The target is a nitroreductase family deazaflavin-dependent oxidoreductase.

Target sequence: MDPAIRAAIEITPAAGTRDRIVDITTTGRRTGRPRRIEIFFYRAAGRTYLCSGTSGRPTSWYANLLAHPDFTFHLKQGIRSDIRARAVPVTDQEERRRILTEIVTDLNQPHNPGTITQPTHLRDWLDSRLVRVTFP

Starting minibinder: MTKKEKKDEKIAKEMVEEIKKLEKPSEILKVFEKQGKKAAKIALIKLLKSGFLRNNEYAALRIELSKSIN

A model of the two together, with the target as the first chain:
Amino acid sequence: MDPAIRAAIEITPAAGTRDRIVDITTTGRRTGRPRRIEIFFYRAAGRTYLCSGTSGRPTSWYANLLAHPDFTFHLKQGIRSDIRARAVPVTDQEERRRILTEIVTDLNQPHNPGTITQPTHLRDWLDSRLVRVTFP
Amino acid sequence: MTKKEKKDEKIAKEMVEEIKKLEKPSEILKVFEKQGKKAAKIALIKLLKSGFLRNNEYAALRIELSKSIN
């Protein structure tokens, strides 16, 4: 993997939310057609994740990835690159809690507090749609 | 409220209405970047209180938006 691409994916916890903005192109579950959306990615335990932050309702990108896990990860912040990716749902309850705790902790930014703080509560994110992103 | 405060409040309300029509986080950030920091701060507080930024895929925006208005 190109070092510049690696650096854009392996962002530090101090990185701003803007650095997490990517596009993904999934295969539409019902149509089979490419579906490109803008989404955040997250880093936890040295790995890359996509996360809905909500529960109970399927999202189009999650349903598409469950049906067809190969997708394209589009870097567009500073560096532009289309990277082959694969989604692996995170279903183990203990693993989910560990990963979501790191994501929520990062969202609360204890290392970089802002002037407006309204904490993200882990209890609100426990039912998130969560996939690990691998780059073959 | 002073005349300046009323103007900032009006701009903030307009920002919130525009933002609620946008789908992309990048477009939402641009709305904040175009406005004065006071109006943007009011808009951020309104979005937080309304729940727009809480338990959805936009929750991450509140951190970046907080940074951008300081």

All structures and binding changes here were predicted computationally, and none was confirmed by measurement.

With K24E, E33P and E64I engineered into the starting binder, the target was predicted to find it a much looser partner. Originally, binder K24 rested against target E38, E33 formed a salt bridge with target R18, and E64 hydrogen-bonded to the backbone of target T17. The variant could not be placed reliably. Charge repulsion, a proline inside a helix and lost polar contacts were all plausible causes.

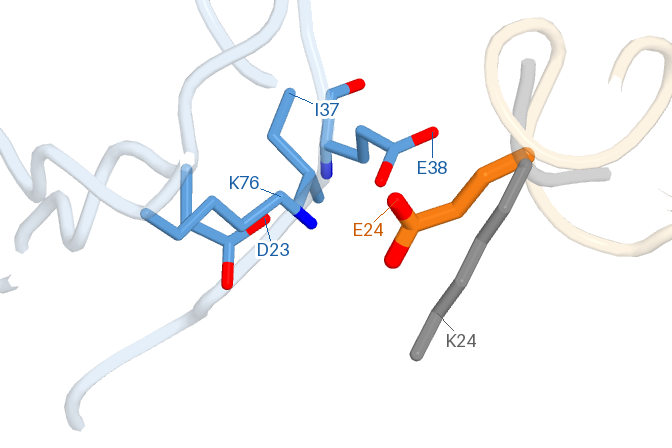
K24E overlaid on the earlier pose, with the old side chain gray, the new one orange, and target D23, I37, E38 and K76 blue. The close-ups each come from a single predicted structure, whose polar contacts are dashed; some don't hold up in repeat predictions, and the text doesn't count them.

Relative to the running best, still the starting design, P25W made for a far poorer predicted binder. The compact proline in helix 2 had nestled against target E38 and F40. With tryptophan, no dependable binding arrangement emerged, suggesting too little room for its large rings.

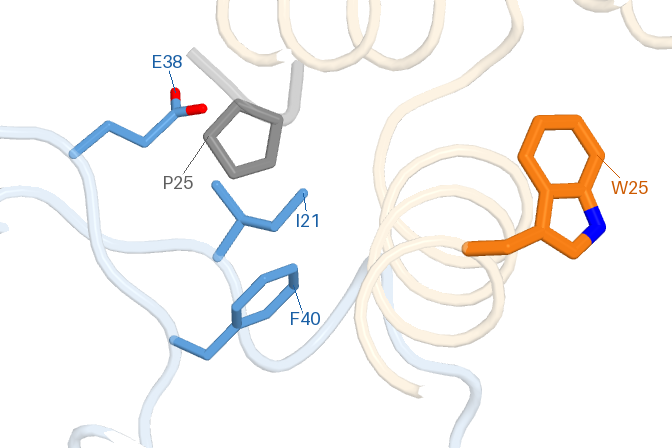
P25W overlaid on the earlier pose, beside target I21, E38 and F40.

E33Q, Y58F and S66K yielded a binder expected to grip much less firmly. Binder Y58 and S66 had only grazed target F40 and T115, respectively, whereas E33 had paired with target R18. Neutralizing that glutamate may explain why no convincing complex formed, though the design did not isolate it.

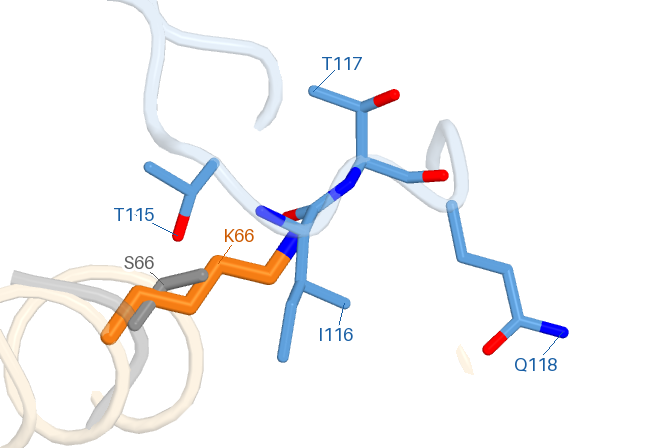
S66K overlaid on the earlier pose, near target T115 through Q118.

Carrying Y58R, the binder was predicted to bind far better, and it became the running best. This loop residue went from brushing target F40 to brushing target S55 and D124, hardly an explanation in itself. However, the binder shifted, and its F52 and R54 gained hydrogen bonds to the backbone of target R57. These may have outweighed contacts lost at target T17, R18 and F40.

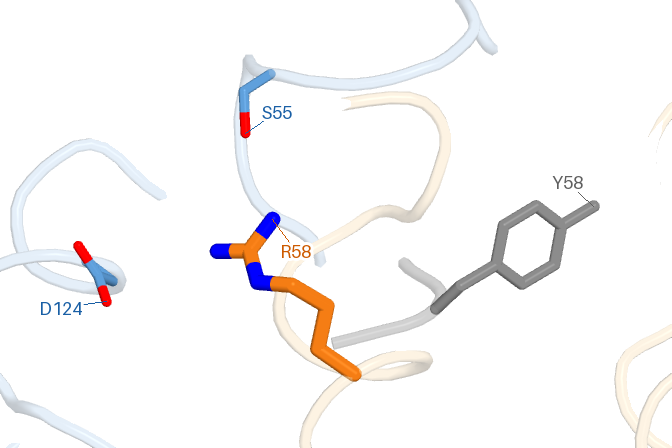
Y58R near target S55 and D124, with the old binder overlaid on the new pose.

The I63F variant, built on Y58R, looked like a much worse binder in the prediction. In helix 4, isoleucine had touched target L107 and N112; phenylalanine kept only N112. The binder moved and its loop lost hydrogen bonds to target R57, so the ring apparently did not suit this arrangement.

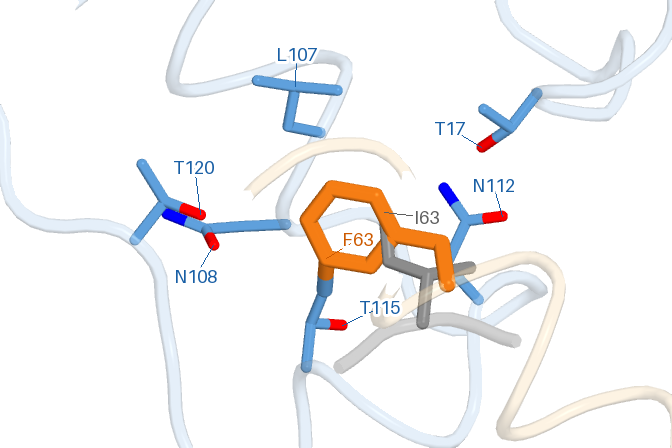
I63F among target residues including T17, L107 and N112.

With S26A introduced, the target was expected to find the binder a far looser partner. Binder S26 had hydrogen-bonded to target E38 through both backbone and side chain. The alanine variant had no trustworthy placement, suggesting that the small hydroxyl helped anchor helix 2 to the carboxylate.

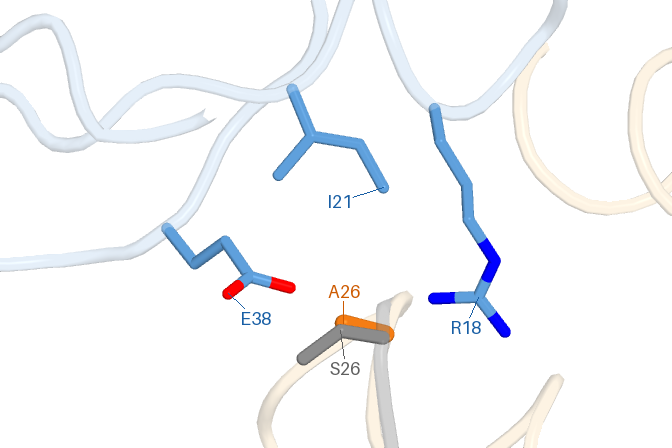
S26A overlaid on the earlier pose, beside target R18, I21 and E38.

Together, K30Y, E33K and F52Y made the binder a much poorer predicted partner than the running best. Binder K30 had skimmed target R18, E33 had paired with it, and F52 had lain against target R57. The new complex was too uncertain to interpret. Placing lysine opposite arginine was a likely liability, but the tyrosines could also have contributed.

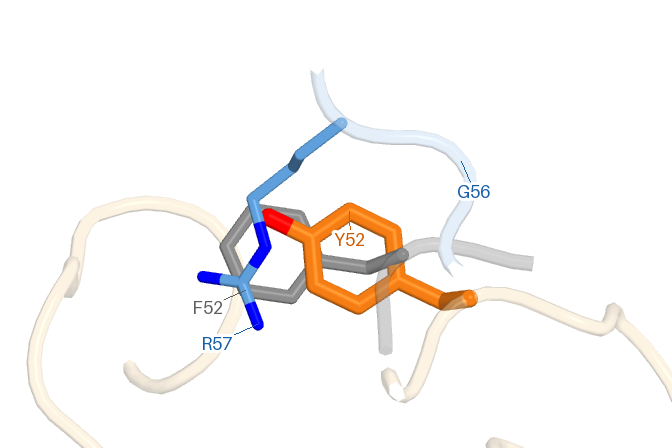
F52Y beside target G56 and R57.

N55K yielded a binder computed to grip less firmly than the running best. The loop asparagine had hydrogen-bonded to target S128 and the backbones of target G53 and D124. Lysine lay against target D124 and W125 without those bonds. A short amide, able to both donate and accept, probably fitted better than a long, charged chain.

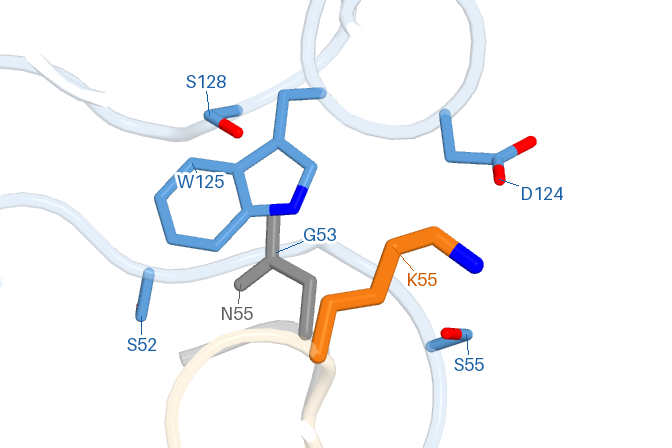
N55K among target residues including G53, D124, W125 and S128.

Carrying E33L, F52M and R54K, the binder was predicted to bind far worse. Leucine could not preserve the salt bridge to target R18, while the other substitutions altered loop residues that had held target R57. No reliable arrangement emerged, and the damage could have come from either patch.

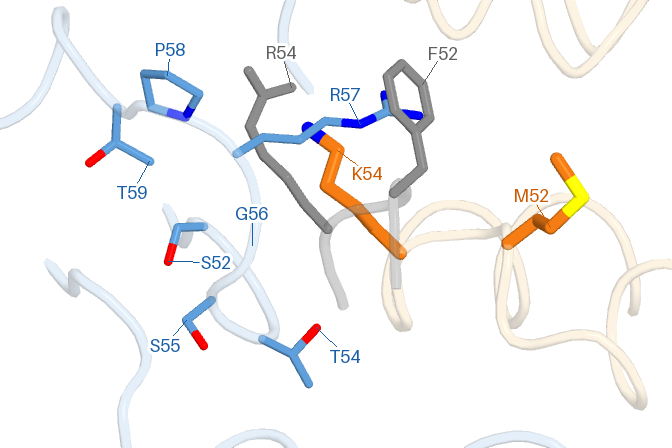
R54K and F52M beside target residues including G56, R57 and P58.

The S26P, E33Q and K41R variant also looked much worse when modelled, with no clear position on the target. It removed the serine that bonded to target E38, neutralized the partner of target R18 and changed a lysine touching target I116. Proline lacks both a hydroxyl and a backbone NH, making it a plausible culprit, though not a proven one.

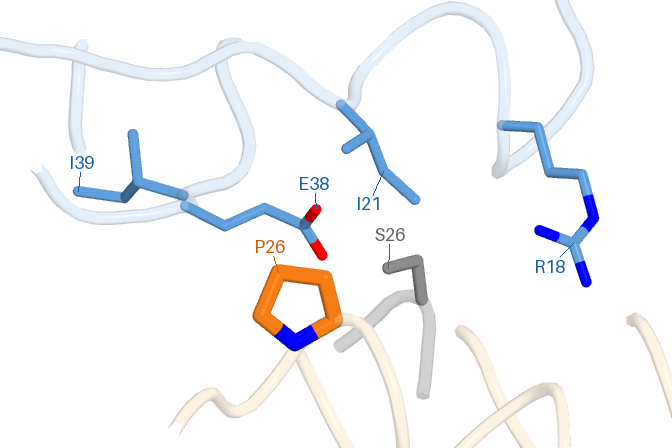
S26P overlaid on the earlier pose, near target R18, I21, E38 and I39.

With R54P built in, the target was predicted to find the binder a much looser partner. Despite the like charge of target R57, binder R54 had hydrogen-bonded to the backbone there and at target P58. Proline, which cannot donate such bonds, made no lasting contact. The binder shifted, and its F52 also let go of target R57.

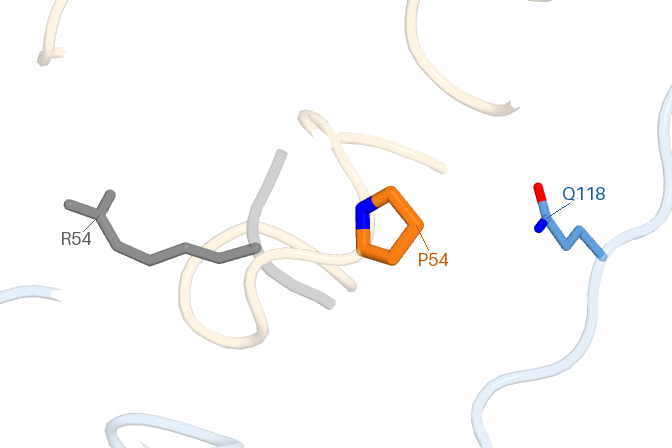
R54P and target Q118, with the old binder overlaid on the new pose.

Relative to the running best, K24L, F52Y and L65F made a far poorer predicted binder. Binder K24 had leaned on target E38 and F52 on target R57, while L65 in helix 4 had scarcely reached target I116. The variant's placement was too doubtful for its contacts to explain the decline.

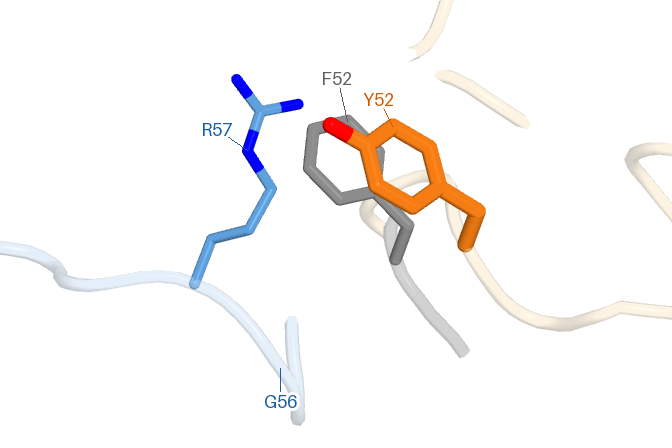
F52Y next to target G56 and R57.

N56P yielded a binder expected to grip more firmly, and it was carried forward alongside Y58R. Asparagine had touched target F40, S52 and W125 and bonded to the backbone of target C51. Proline sat against target C51 and W125, with its backbone hydrogen-bonded to target Y42. Its ring may have stiffened the loop in a useful shape. The binder also shifted, its R54 leaving target R57 for a salt bridge with target D124.

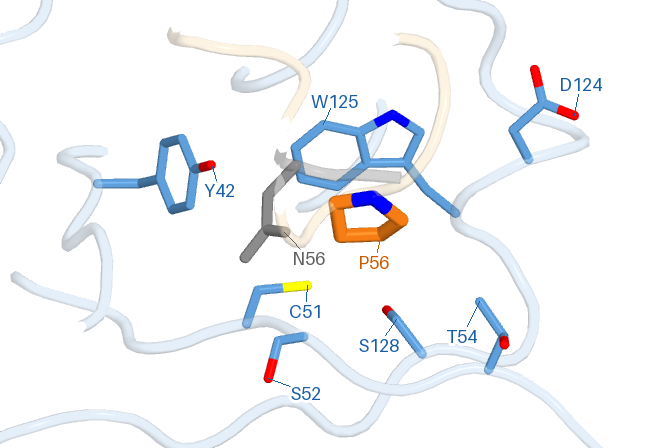
N56P among target residues including Y42, C51 and W125.

Carrying R54Q, the binder was computed to bind far worse than the new running best. Arginine had paired with target D124, although it also lay near the positive target R123. Glutamine hydrogen-bonded to target Q118 instead, apparently too little compensation for the salt bridge in this setting.

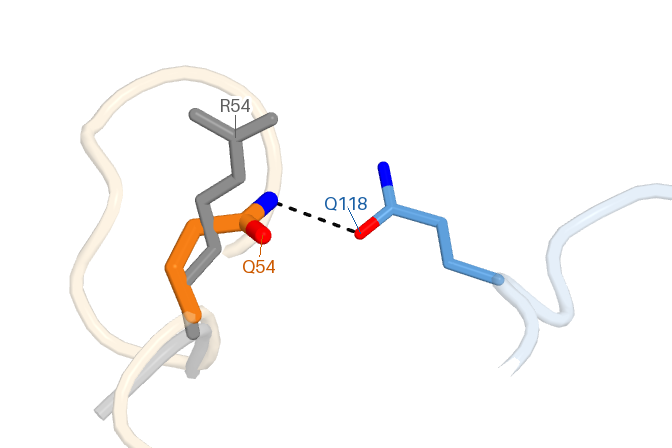
R54Q and target Q118, with the old binder overlaid on the new pose.

The I63Y variant looked like a worse binder than the running best when modelled. Isoleucine had contacted target G16, R20, L107 and N112. Tyrosine added a hydrogen bond to the backbone of target L107 but lost touch with target R20 and N112, and binder P56 parted from target C51. The added bond seemingly did not repay the lost packing.

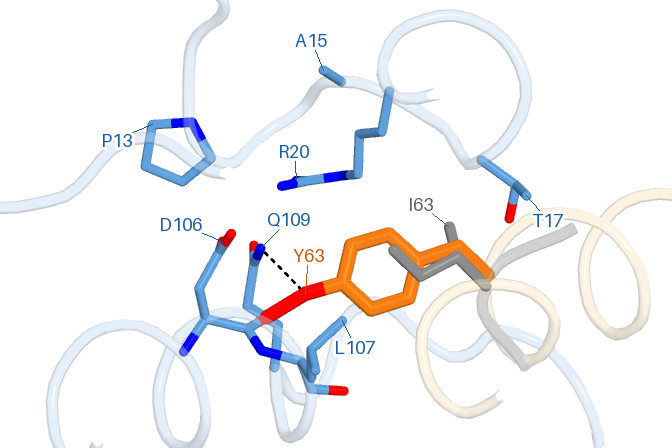
I63Y among target residues including R20, L107 and Q109.

With R54Q, A60P and I63F engineered in together, the target was predicted to find the binder a much tighter partner, and all three entered the running best. Binder Q54 traded the salt bridge with target D124 for hydrogen bonds to the backbones of target P119 and H121. In helix 4, P60 kept alanine's contacts with target T17 and F40 and also reached target Y42 and L107. Binder F63 retained target R20 and L107, exchanging target G16 and N112 for Q109.

R54Q alone had fared badly on the same parent, as had I63F on an earlier one. Proline may have filled a hydrophobic gap and seated its neighbors differently, but A60P was never tried alone, so the credit belongs to the combination.

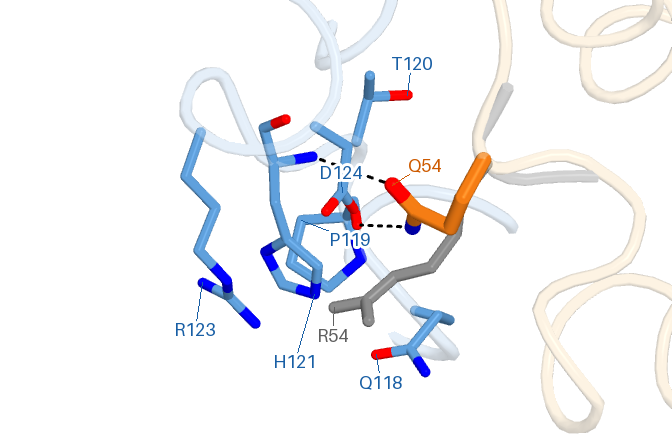
R54Q among target residues including P119, H121 and D124.

Relative to that running best, R62L made a much poorer predicted binder. From helix 4, arginine had hydrogen-bonded to target T120 and the backbones of target L107, G114 and Q118. Leucine, with no polar group on its side chain, merely rested on target Q118. The binder shifted and its Q54 lost the bond to target P119, suggesting that the arginine had steadied the surrounding interface too.

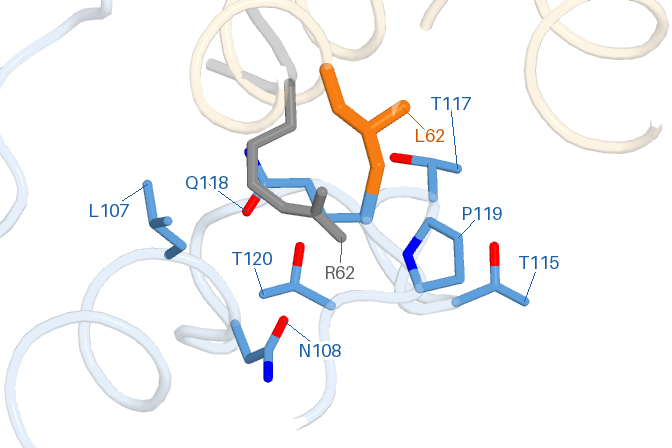
R62L among target residues including L107, Q118 and T120.

The best design overall carried R54Q, N56P, Y58R, A60P and I63F. It had a confidently modelled interface and was predicted to bind far better than the start.

Final sequence: MTKKEKKDEKIAKEMVEEIKKLEKPSEILKVFEKQGKKAAKIALIKLLKSGFLQNPERAPLRFELSKSIN

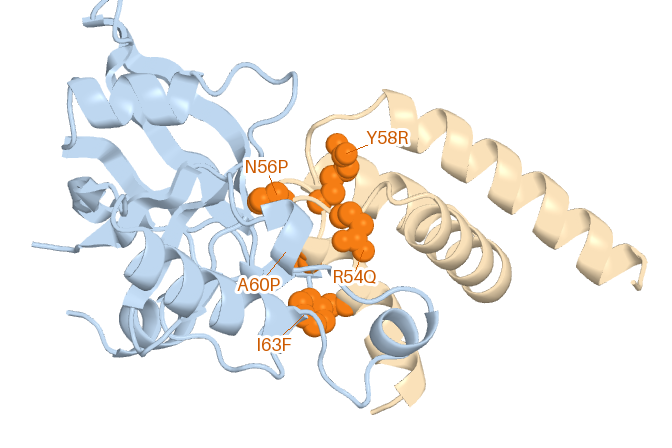
The final complex, with the target pale blue, the binder pale orange and the side chains that differ from the start as orange spheres.

For this target, the predictions favored a binder that held on through helix 2, a loop and helix 4. In helix 2, they favored a compact P25 against target I21, E38 and F40, a hydroxyl at position 26 for target E38, and an acidic E33 opposite target R18. Every design that replaced E33 fared much worse, although each also carried other substitutions.

In the binder's loop, they favored asparagine over lysine at 55, proline at 56 against target C51 and W125, and arginine at 58, whose benefit its own contacts did not explain. Position 54 appeared to need a hydrogen-bond donor matched to the pose: arginine at first, and glutamine only in the company of P60 and F63. In helix 4, that nonpolar pair packed around target L107, while R62 supplied hydrogen bonds to the target's backbone.

The predictions argued against bulk at binder position 25, removing the polar groups at 26 or 62, proline at 54 and tyrosine at 63. They also favored judging substitutions in context, since two that lowered predicted binding on their own ended up in the best design.